# Reading a Binder Interface Around a Buried Arginine

## The site and the starting design

R56 was the most distinctive residue of this target site: a positively charged side chain on a strand, with greasy neighbours, L24 and V101, close by. A binder there had to satisfy a charge and cover oily surface at once. The target was a DUF861 domain-containing protein from Aquitalea, and the binder was a 66-residue minibinder.

The labels "above" and "below" in these notes came from computed interface scores, not from measured affinities, and the structures were modelled too. Whether any of these designs really binds is unknown.

Target sequence: MAAITHFSQSVMPVADQPRADRLLAGNPQRHTWTHYETADEALSCGIWACEPGAWRIHFAADKHEFFCVIEGLVRLHDEAGKVVEVQAGEAAVIPAGFVGVFEVVQAVRKYFVVCQTSAAQTA

Starting binder sequence: RISLDKFFDALKKVVKEEGRSLLTIEELESFMEGFPEIVKASSPEEQQRQFEAFMAEVKEFLKAQR

Co-folded model of the target and the binder:
Amino acid sequence: MAAITHFSQSVMPVADQPRADRLLAGNPQRHTWTHYETADEALSCGIWACEPGAWRIHFAADKHEFFCVIEGLVRLHDEAGKVVEVQAGEAAVIPAGFVGVFEVVQAVRKYFVVCQTSAAQTA
Amino acid sequence: RISLDKFFDALKKVVKEEGRSLLTIEELESFMEGFPEIVKASSPEEQQRQFEAFMAEVKEFLKAQR
Repeated sequence: MAAITHFSQSVMPVADQPRADRLLAGNPQRHTWTHYETADEALSCGIWACEPGAWRIHFAADKHEFFCVIEGLVRLHDEAGKVVEVQAGEAAVIPAGFVGVFEVVQAVRKYFVVCQTSAAQTA
Repeated sequence: RISLDKFFDALKKVVKEEGRSLLTIEELESFMEGFPEIVKASSPEEQQRQFEAFMAEVKEFLKAQR
């Protein structure tokens, strides 16, 4: 039976840190509340929180992420040196294949939706 | 050709050579300001020169922080 998932529901967060080989600044603790995920894992949604820090990101060729910042400040640096700043109330998409740096300037909480396009086709 | 990955690999190497494991957020932000100018260089040869000059500046800055 299909049901609406409200993110006020209690879920156990997963705590982690950026991989040491990708970490550039800080030592940020990250928490992920995954509120909704399809059985094939093609779509994953929730809330993410992170302390100030910065690390390299390499998105897979089929991974896209929409996010909307609830509080805090992030900057995304791309291969051309362009910087996109996303503050509370703003949203952005990190596209598949993105290579760059994810920088948390001020401790962040964000809604996220991650889409994995090839996972839906693998079945 | 100076990719973002090459830039950060070099940056981490210089940081380690100067006895550190990580940058502060302020240091990283300052160093990231240099990358667009390197990428925009008009030739591969000029890009390489700017890259090497930039990394030498980073090394001198970090030495001053010891």

Two binder helices and the loop between them made the contacts. In helix 1, F8 lay against target L24, R56 and V101, while D9 formed a salt bridge with R56. In helix 2, E29 paired with target R75, and F35 covered E79 and G81. Each mutant below was built on the current lead, which at first was the starting design.

## The middle and far end of helix 2

The first mutant was E29K/F35N. Binder E29 had formed a salt bridge with target R75 and also lay against E103, a residue of like charge. F35 had covered target E79 and G81. The mutant scored below the current lead, which stayed in place. The model gave no reliable placement for either new side chain, so no new contacts could be read. A likely reason is that lysine put a positive charge near R75, while asparagine offered less greasy surface than phenylalanine.

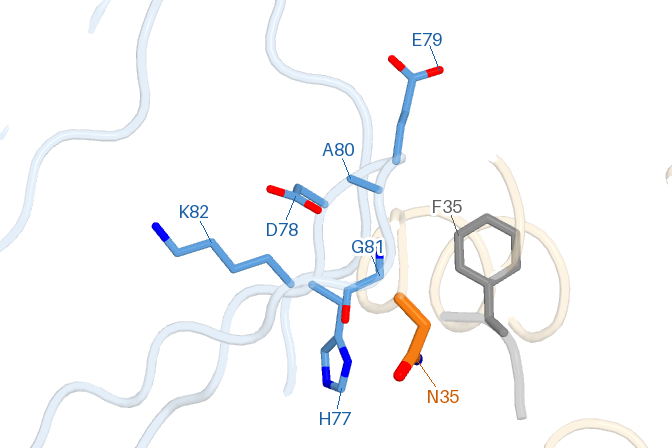
F35N laid onto the earlier design's pose, with the old side chain gray, the new one orange and target residues, including E79 and G81, blue. In every panel, a dashed line is a polar contact in that particular model; the text follows the consensus of the predictions, so the two can differ.

Next came E29R/F35H, at the same two positions, with the same contacts at stake: R75 and E103 for E29, E79 and G81 for F35. Again the score fell below that of the lead, and again the pose was too uncertain to interpret. Arginine, like lysine, probably repelled R75. Histidine kept a ring but was more polar than phenylalanine, and the pairing hid how much each substitution cost.

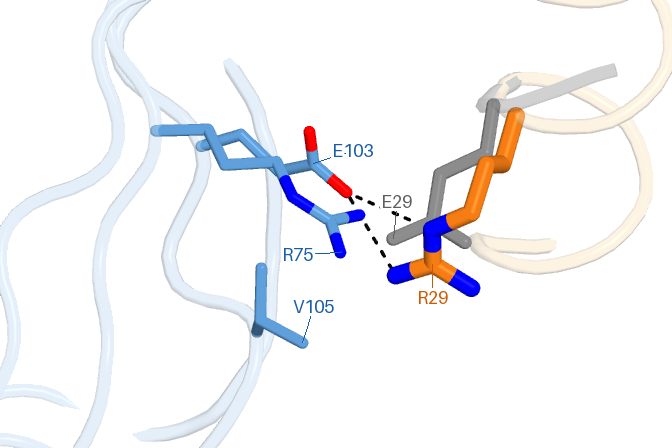
E29R beside target R75, E103 and V105.

## The start of helix 2 and the face of helix 1

I25M was made alone. I25 opened helix 2 and lay against target A25 and G53. The mutant scored level with the current lead, so the lead was kept. M25 held both old contacts and added E103. Elsewhere, binder D5 gained a salt bridge with R56, and the side chain of K12 exchanged a hydrogen bond to the backbone of target L23 for one to the backbone of D21. Methionine's longer side chain probably explains the extra reach to E103, but that reach brought no clear predicted gain.

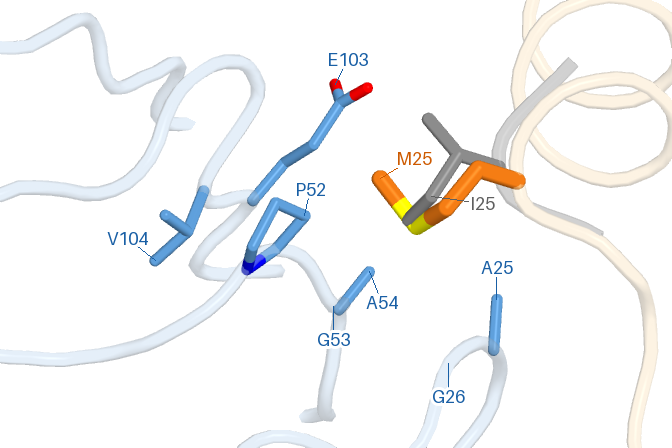
I25M near target A25, G53 and E103.

L4P/L22I touched both ends of the helix 1 region. L4, near the start of the helix, had covered target E79 and G100; L22, in the loop, had rested on target L23 and L24. This mutant ranked below the lead, which did not change. Neither new residue could be placed with confidence. Proline is smaller than leucine and may have covered less of the surface, though the effect of L22I could not be separated from it.

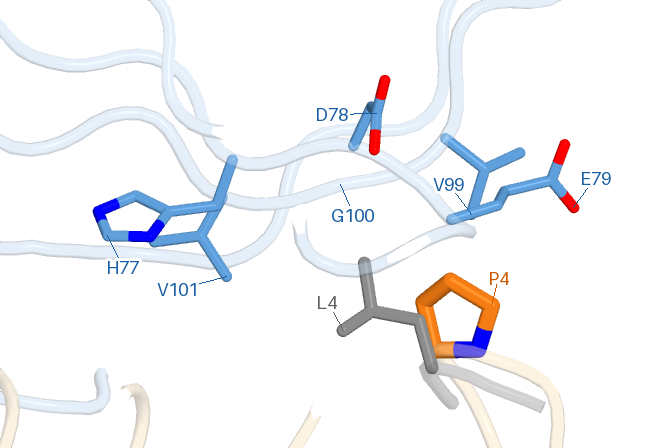
L4P near target E79 and G100.

In I25F/F35K, the residue facing target A25 and G53 became aromatic, and the one covering E79 and G81 became charged. The result was a score below the current lead, with no trustworthy pose for either side chain. Lysine is a poor substitute for phenylalanine's greasy ring, which may account for part of the loss; phenylalanine's greater bulk at position 25 may account for some too.

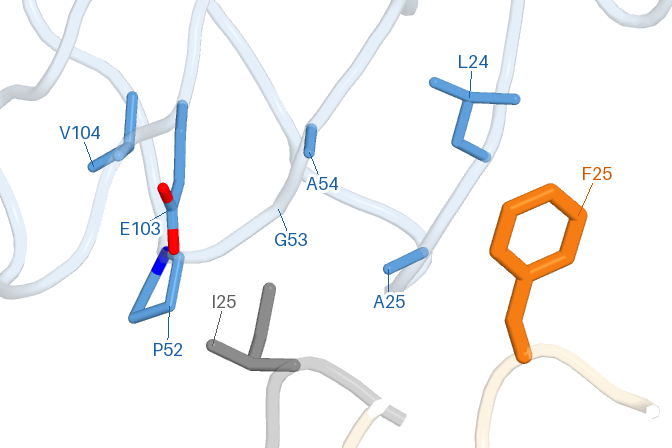
I25F laid onto the earlier design's pose, near target A25 and G53.

D9K/I25W changed one residue on each helix. D9 had held its salt bridge with target R56, and I25 its contacts with A25 and G53. The mutant scored below the lead, and its interface was not modelled reliably. Lysine at position 9 set a positive charge against the positive R56, a plausible cause of trouble, though tryptophan's much larger side chain could have contributed.

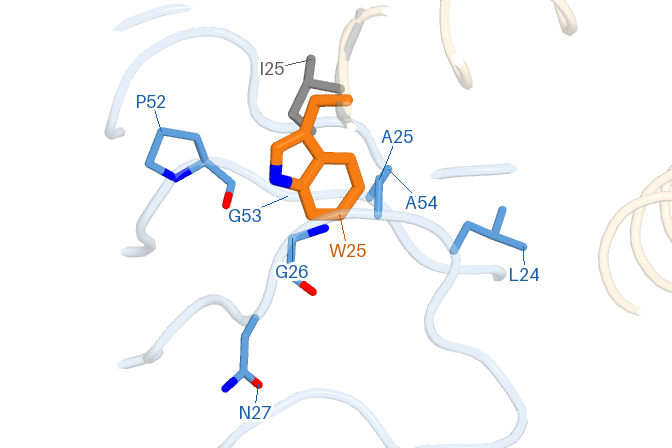
I25W laid onto the earlier design's pose, near target A25 and G53.

The same two positions changed again in D9A/I25P, with the same salt bridge to R56 and the same contacts with A25 and G53 at risk. Once more the score came out below the lead, and the new contacts remained unclear. Alanine carries no charge to pair with R56, which probably hurt; the share owed to proline was not isolated.

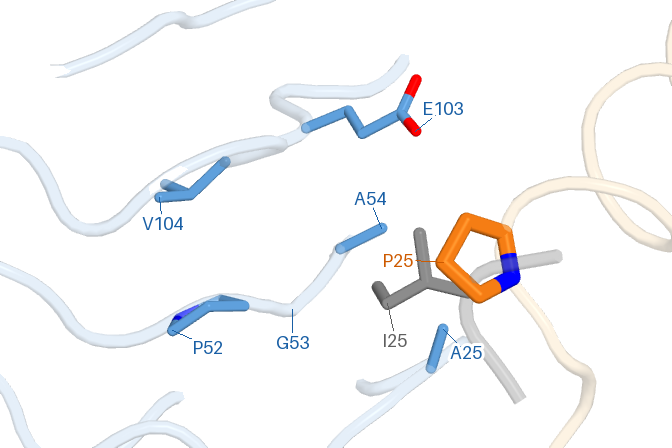
I25P near target A25 and G53.

F8L was a single substitution, in the middle of the helix 1 face. F8 had lain against target L24, R56 and V101. The mutant scored far above the current lead and replaced it. L8 touched the same three residues, and D5 gained a salt bridge with R56. The smaller leucine perhaps let helix 1 settle better against the site while still covering its greasy part.

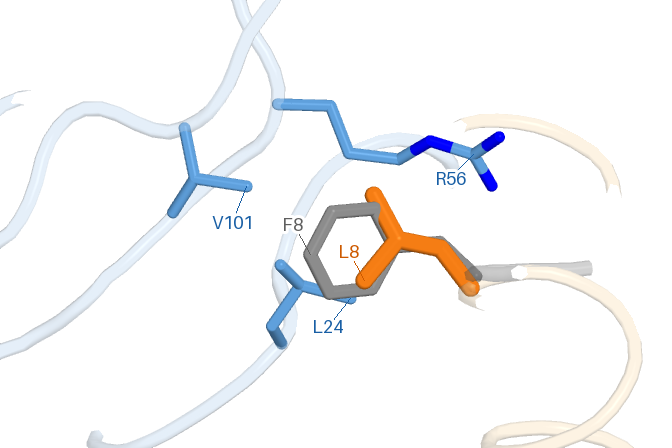
F8L beside target L24, R56 and V101.

From this new lead, D5L/D9W replaced both acids facing R56. D5 had made a salt bridge with R56 as well as a hydrogen bond to it from its own backbone; D9 had made a second salt bridge. The score dropped far below the lead, and no dependable pose emerged. Removing both negative charges probably left R56 without a partner, although the two losses could not be weighed separately.

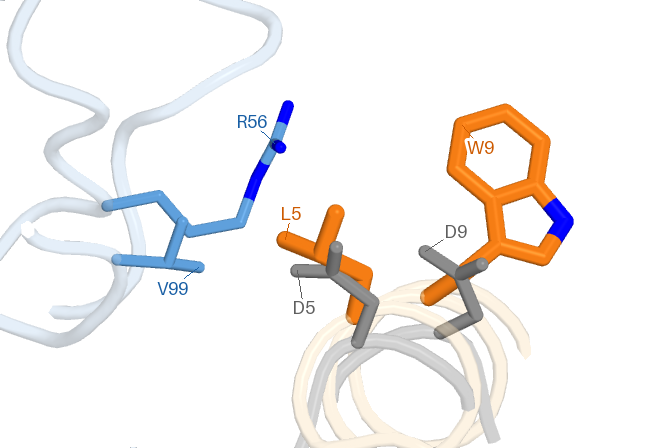
D5L and D9W near target R56 and V99.

L8V/E29D made two small changes. L8 had covered target L24, R56 and V101, while E29 had paired with R75 and lain against E103. The mutant scored below the current lead. V8 kept L24 and R56 but lost V101, while D29 kept the salt bridge with R75 but no longer lay against E103. L28 gained contacts with A54 and E103, and the backbone hydrogen bond from D5 to R56 disappeared. Both new side chains were shorter than the old ones, which probably explains the lost reach.

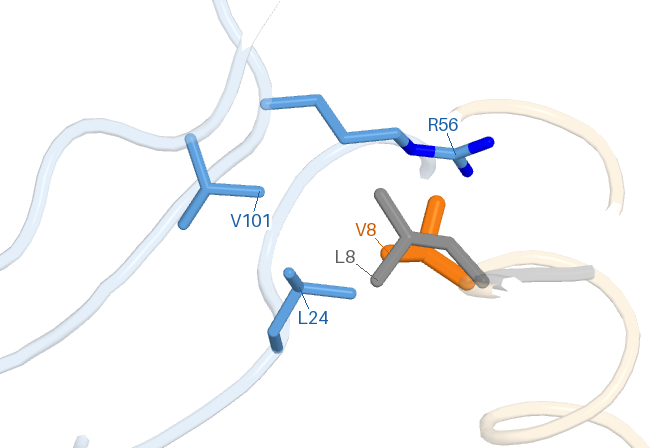
L8V beside target L24, R56 and V101.

L8F/F35M returned position 8 to its starting residue and changed the residue over target E79 and G81. L8 had still been covering L24, R56 and V101. This one fell far below the lead, with neither side chain confidently placed. Since the F8L comparison had isolated the same exchange in reverse, phenylalanine's larger size at position 8 probably accounted for much of the drop. What F35M added was unclear.

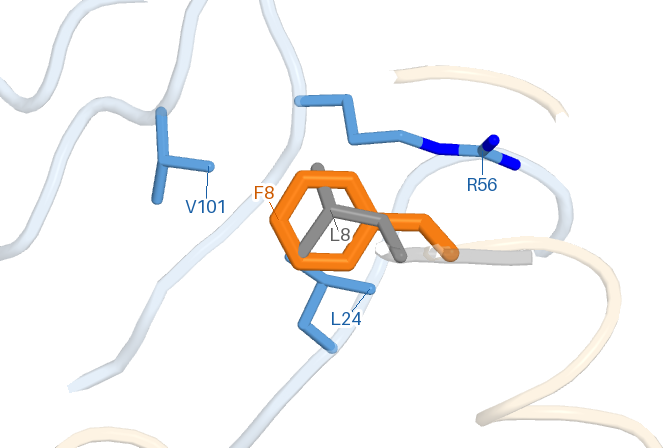
L8F beside target L24, R56 and V101.

## The loop between the helices and its neighbours

T24I was tested alone. T24 sat in the loop just before helix 2 and made only marginal contact with target A25. The mutant scored far below the current lead, and its pose was uncertain. Such slight contact does not explain so large a drop. Isoleucine lacks threonine's polar hydroxyl, which may have mattered within the binder itself.

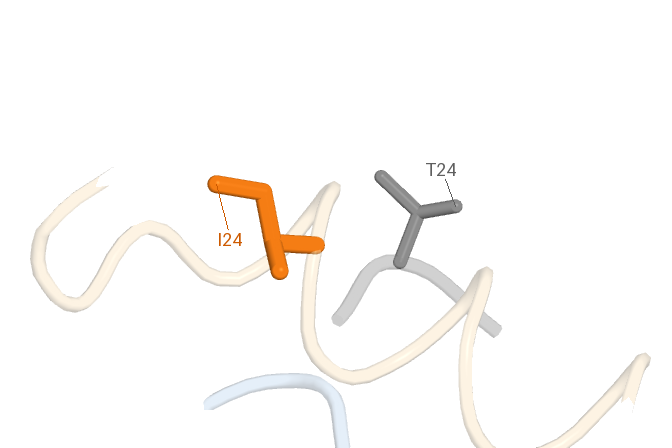
T24I laid onto the earlier design's pose, with no target residue close enough to be drawn.

L23M/I25M changed two neighbours of T24. Binder L23 had made backbone-to-backbone hydrogen bonds with target L24 and G26, and I25 had lain against A25, P52 and G53. The mutant scored above the lead and took its place. M23 kept the backbone bond with L24 and its side chain now lay against that residue, but the bond with G26 was gone. M25 touched A25, G53 and E103. Methionine's length may have helped both side chains reach. I25M alone had been neutral in the earlier background, so the gain could not be assigned to either substitution.

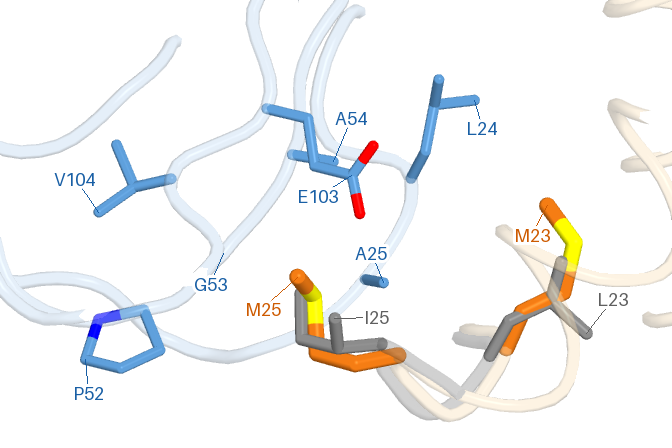
L23M and I25M near target L24, A25, G53 and E103.

In L4M/L28Y, L4 had covered target E79 and G100, and L28 had covered L24 and A25. The mutant scored below the current lead. M4 kept only E79. Y28 held L24 and A25, added A54, H77, V101 and E103, and formed a hydrogen bond to H77. M25 also reached G26 and F35 reached A80, while L8 lost V101. The contacts do not explain the lower score: this interface had gained more than it lost.

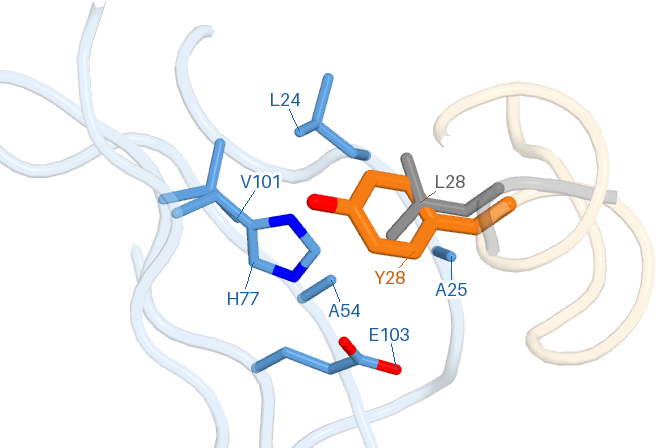
L28Y near target L24, A25, H77, V101 and E103.

L8V/D9L went back to helix 1, where L8 had covered target L24, R56 and V101 and D9 had held its salt bridge with R56. The score was below the lead. V8 again lost V101, and L9 lay against R56 without any salt bridge. L4 gained contacts with D78 and V101 and a backbone hydrogen bond to E79, but D5 lost its backbone bond to R56 and K12 its contact with L24. An uncharged leucine could not replace the charge pairing of D9, a likely part of the loss.

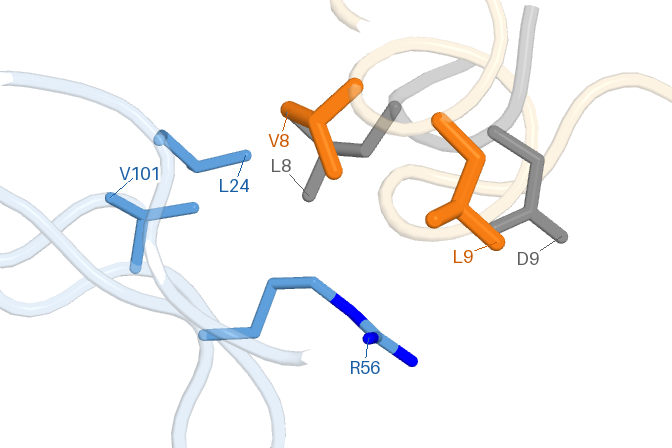
L8V and D9L beside target L24, R56 and V101.

L22V/M23L altered the loop. L22 had rested on target L23 and L24; M23 had touched L24 and made a backbone bond with it. The mutant scored above the current lead and became the new one. V22 kept both of its predecessor's contacts. L23 had backbone bonds with L24 and G26 again, and L28 gained A54. The recovered bond to G26 may have helped, but the two substitutions were never separated.

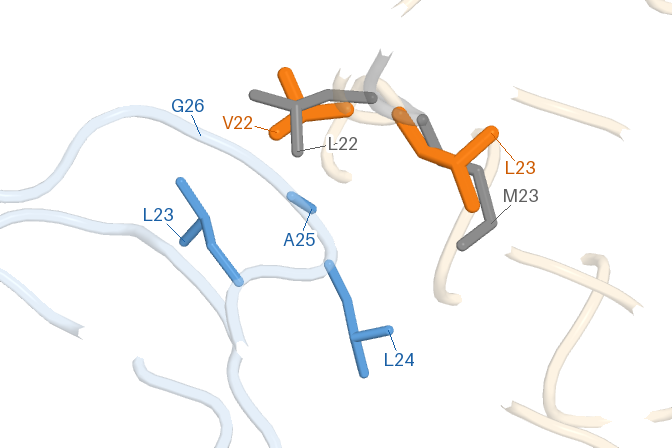
L22V and M23L near target L23, L24 and G26.

That last lead was the overall best, and it scored far above the starting design. It differed from the start by F8L, L22V and I25M.

Final binder sequence: RISLDKFLDALKKVVKEEGRSVLTMEELESFMEGFPEIVKASSPEEQQRQFEAFMAEVKEFLKAQR

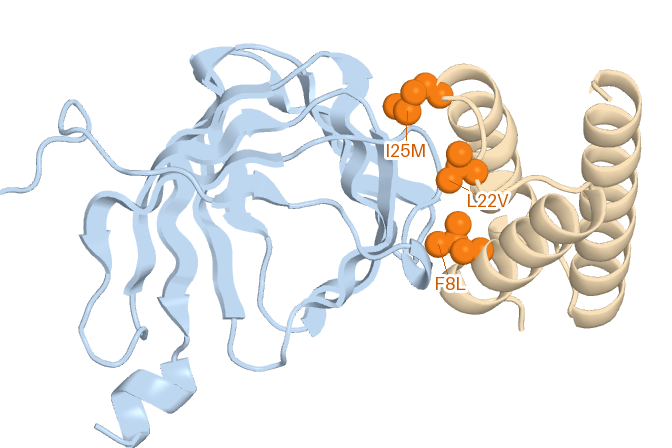
The whole final complex, with the target pale blue, the binder pale orange and the side chains that differ from the start shown as orange spheres.

## What this target wants from a binder

The predictions favored negative charge around R56. D9 was replaced by lysine, alanine, tryptophan and leucine, and every version scored lower, though always with a second substitution. D5 was changed only once, together with D9, so its own share is less certain.

Beside that charge, position 8 wanted a medium-sized greasy side chain. Leucine far outscored phenylalanine in a clean comparison, and both mutants with valine, which lost V101, scored lower alongside other changes.

On helix 2, glutamate at position 29 suited R75. Lysine and arginine are best avoided there, and the shorter aspartate did not help in its one combination. Phenylalanine at position 35 was the favored cover for E79 and G81: asparagine, histidine, lysine and methionine all appeared in lower-scoring mutants, none tested alone. Position 25 accepted a slender methionine, while phenylalanine, tryptophan and proline there all came with lower scores, again in combinations.

Leucine remained the favored choice at positions 4 and 28, on thinner evidence. In the loop, T24 is best left alone, for reasons the contacts do not show, and V22 with L23 was the favored pairing. Finally, extra contacts were no guarantee: the tyrosine at position 28 came with many, and its mutant still scored lower.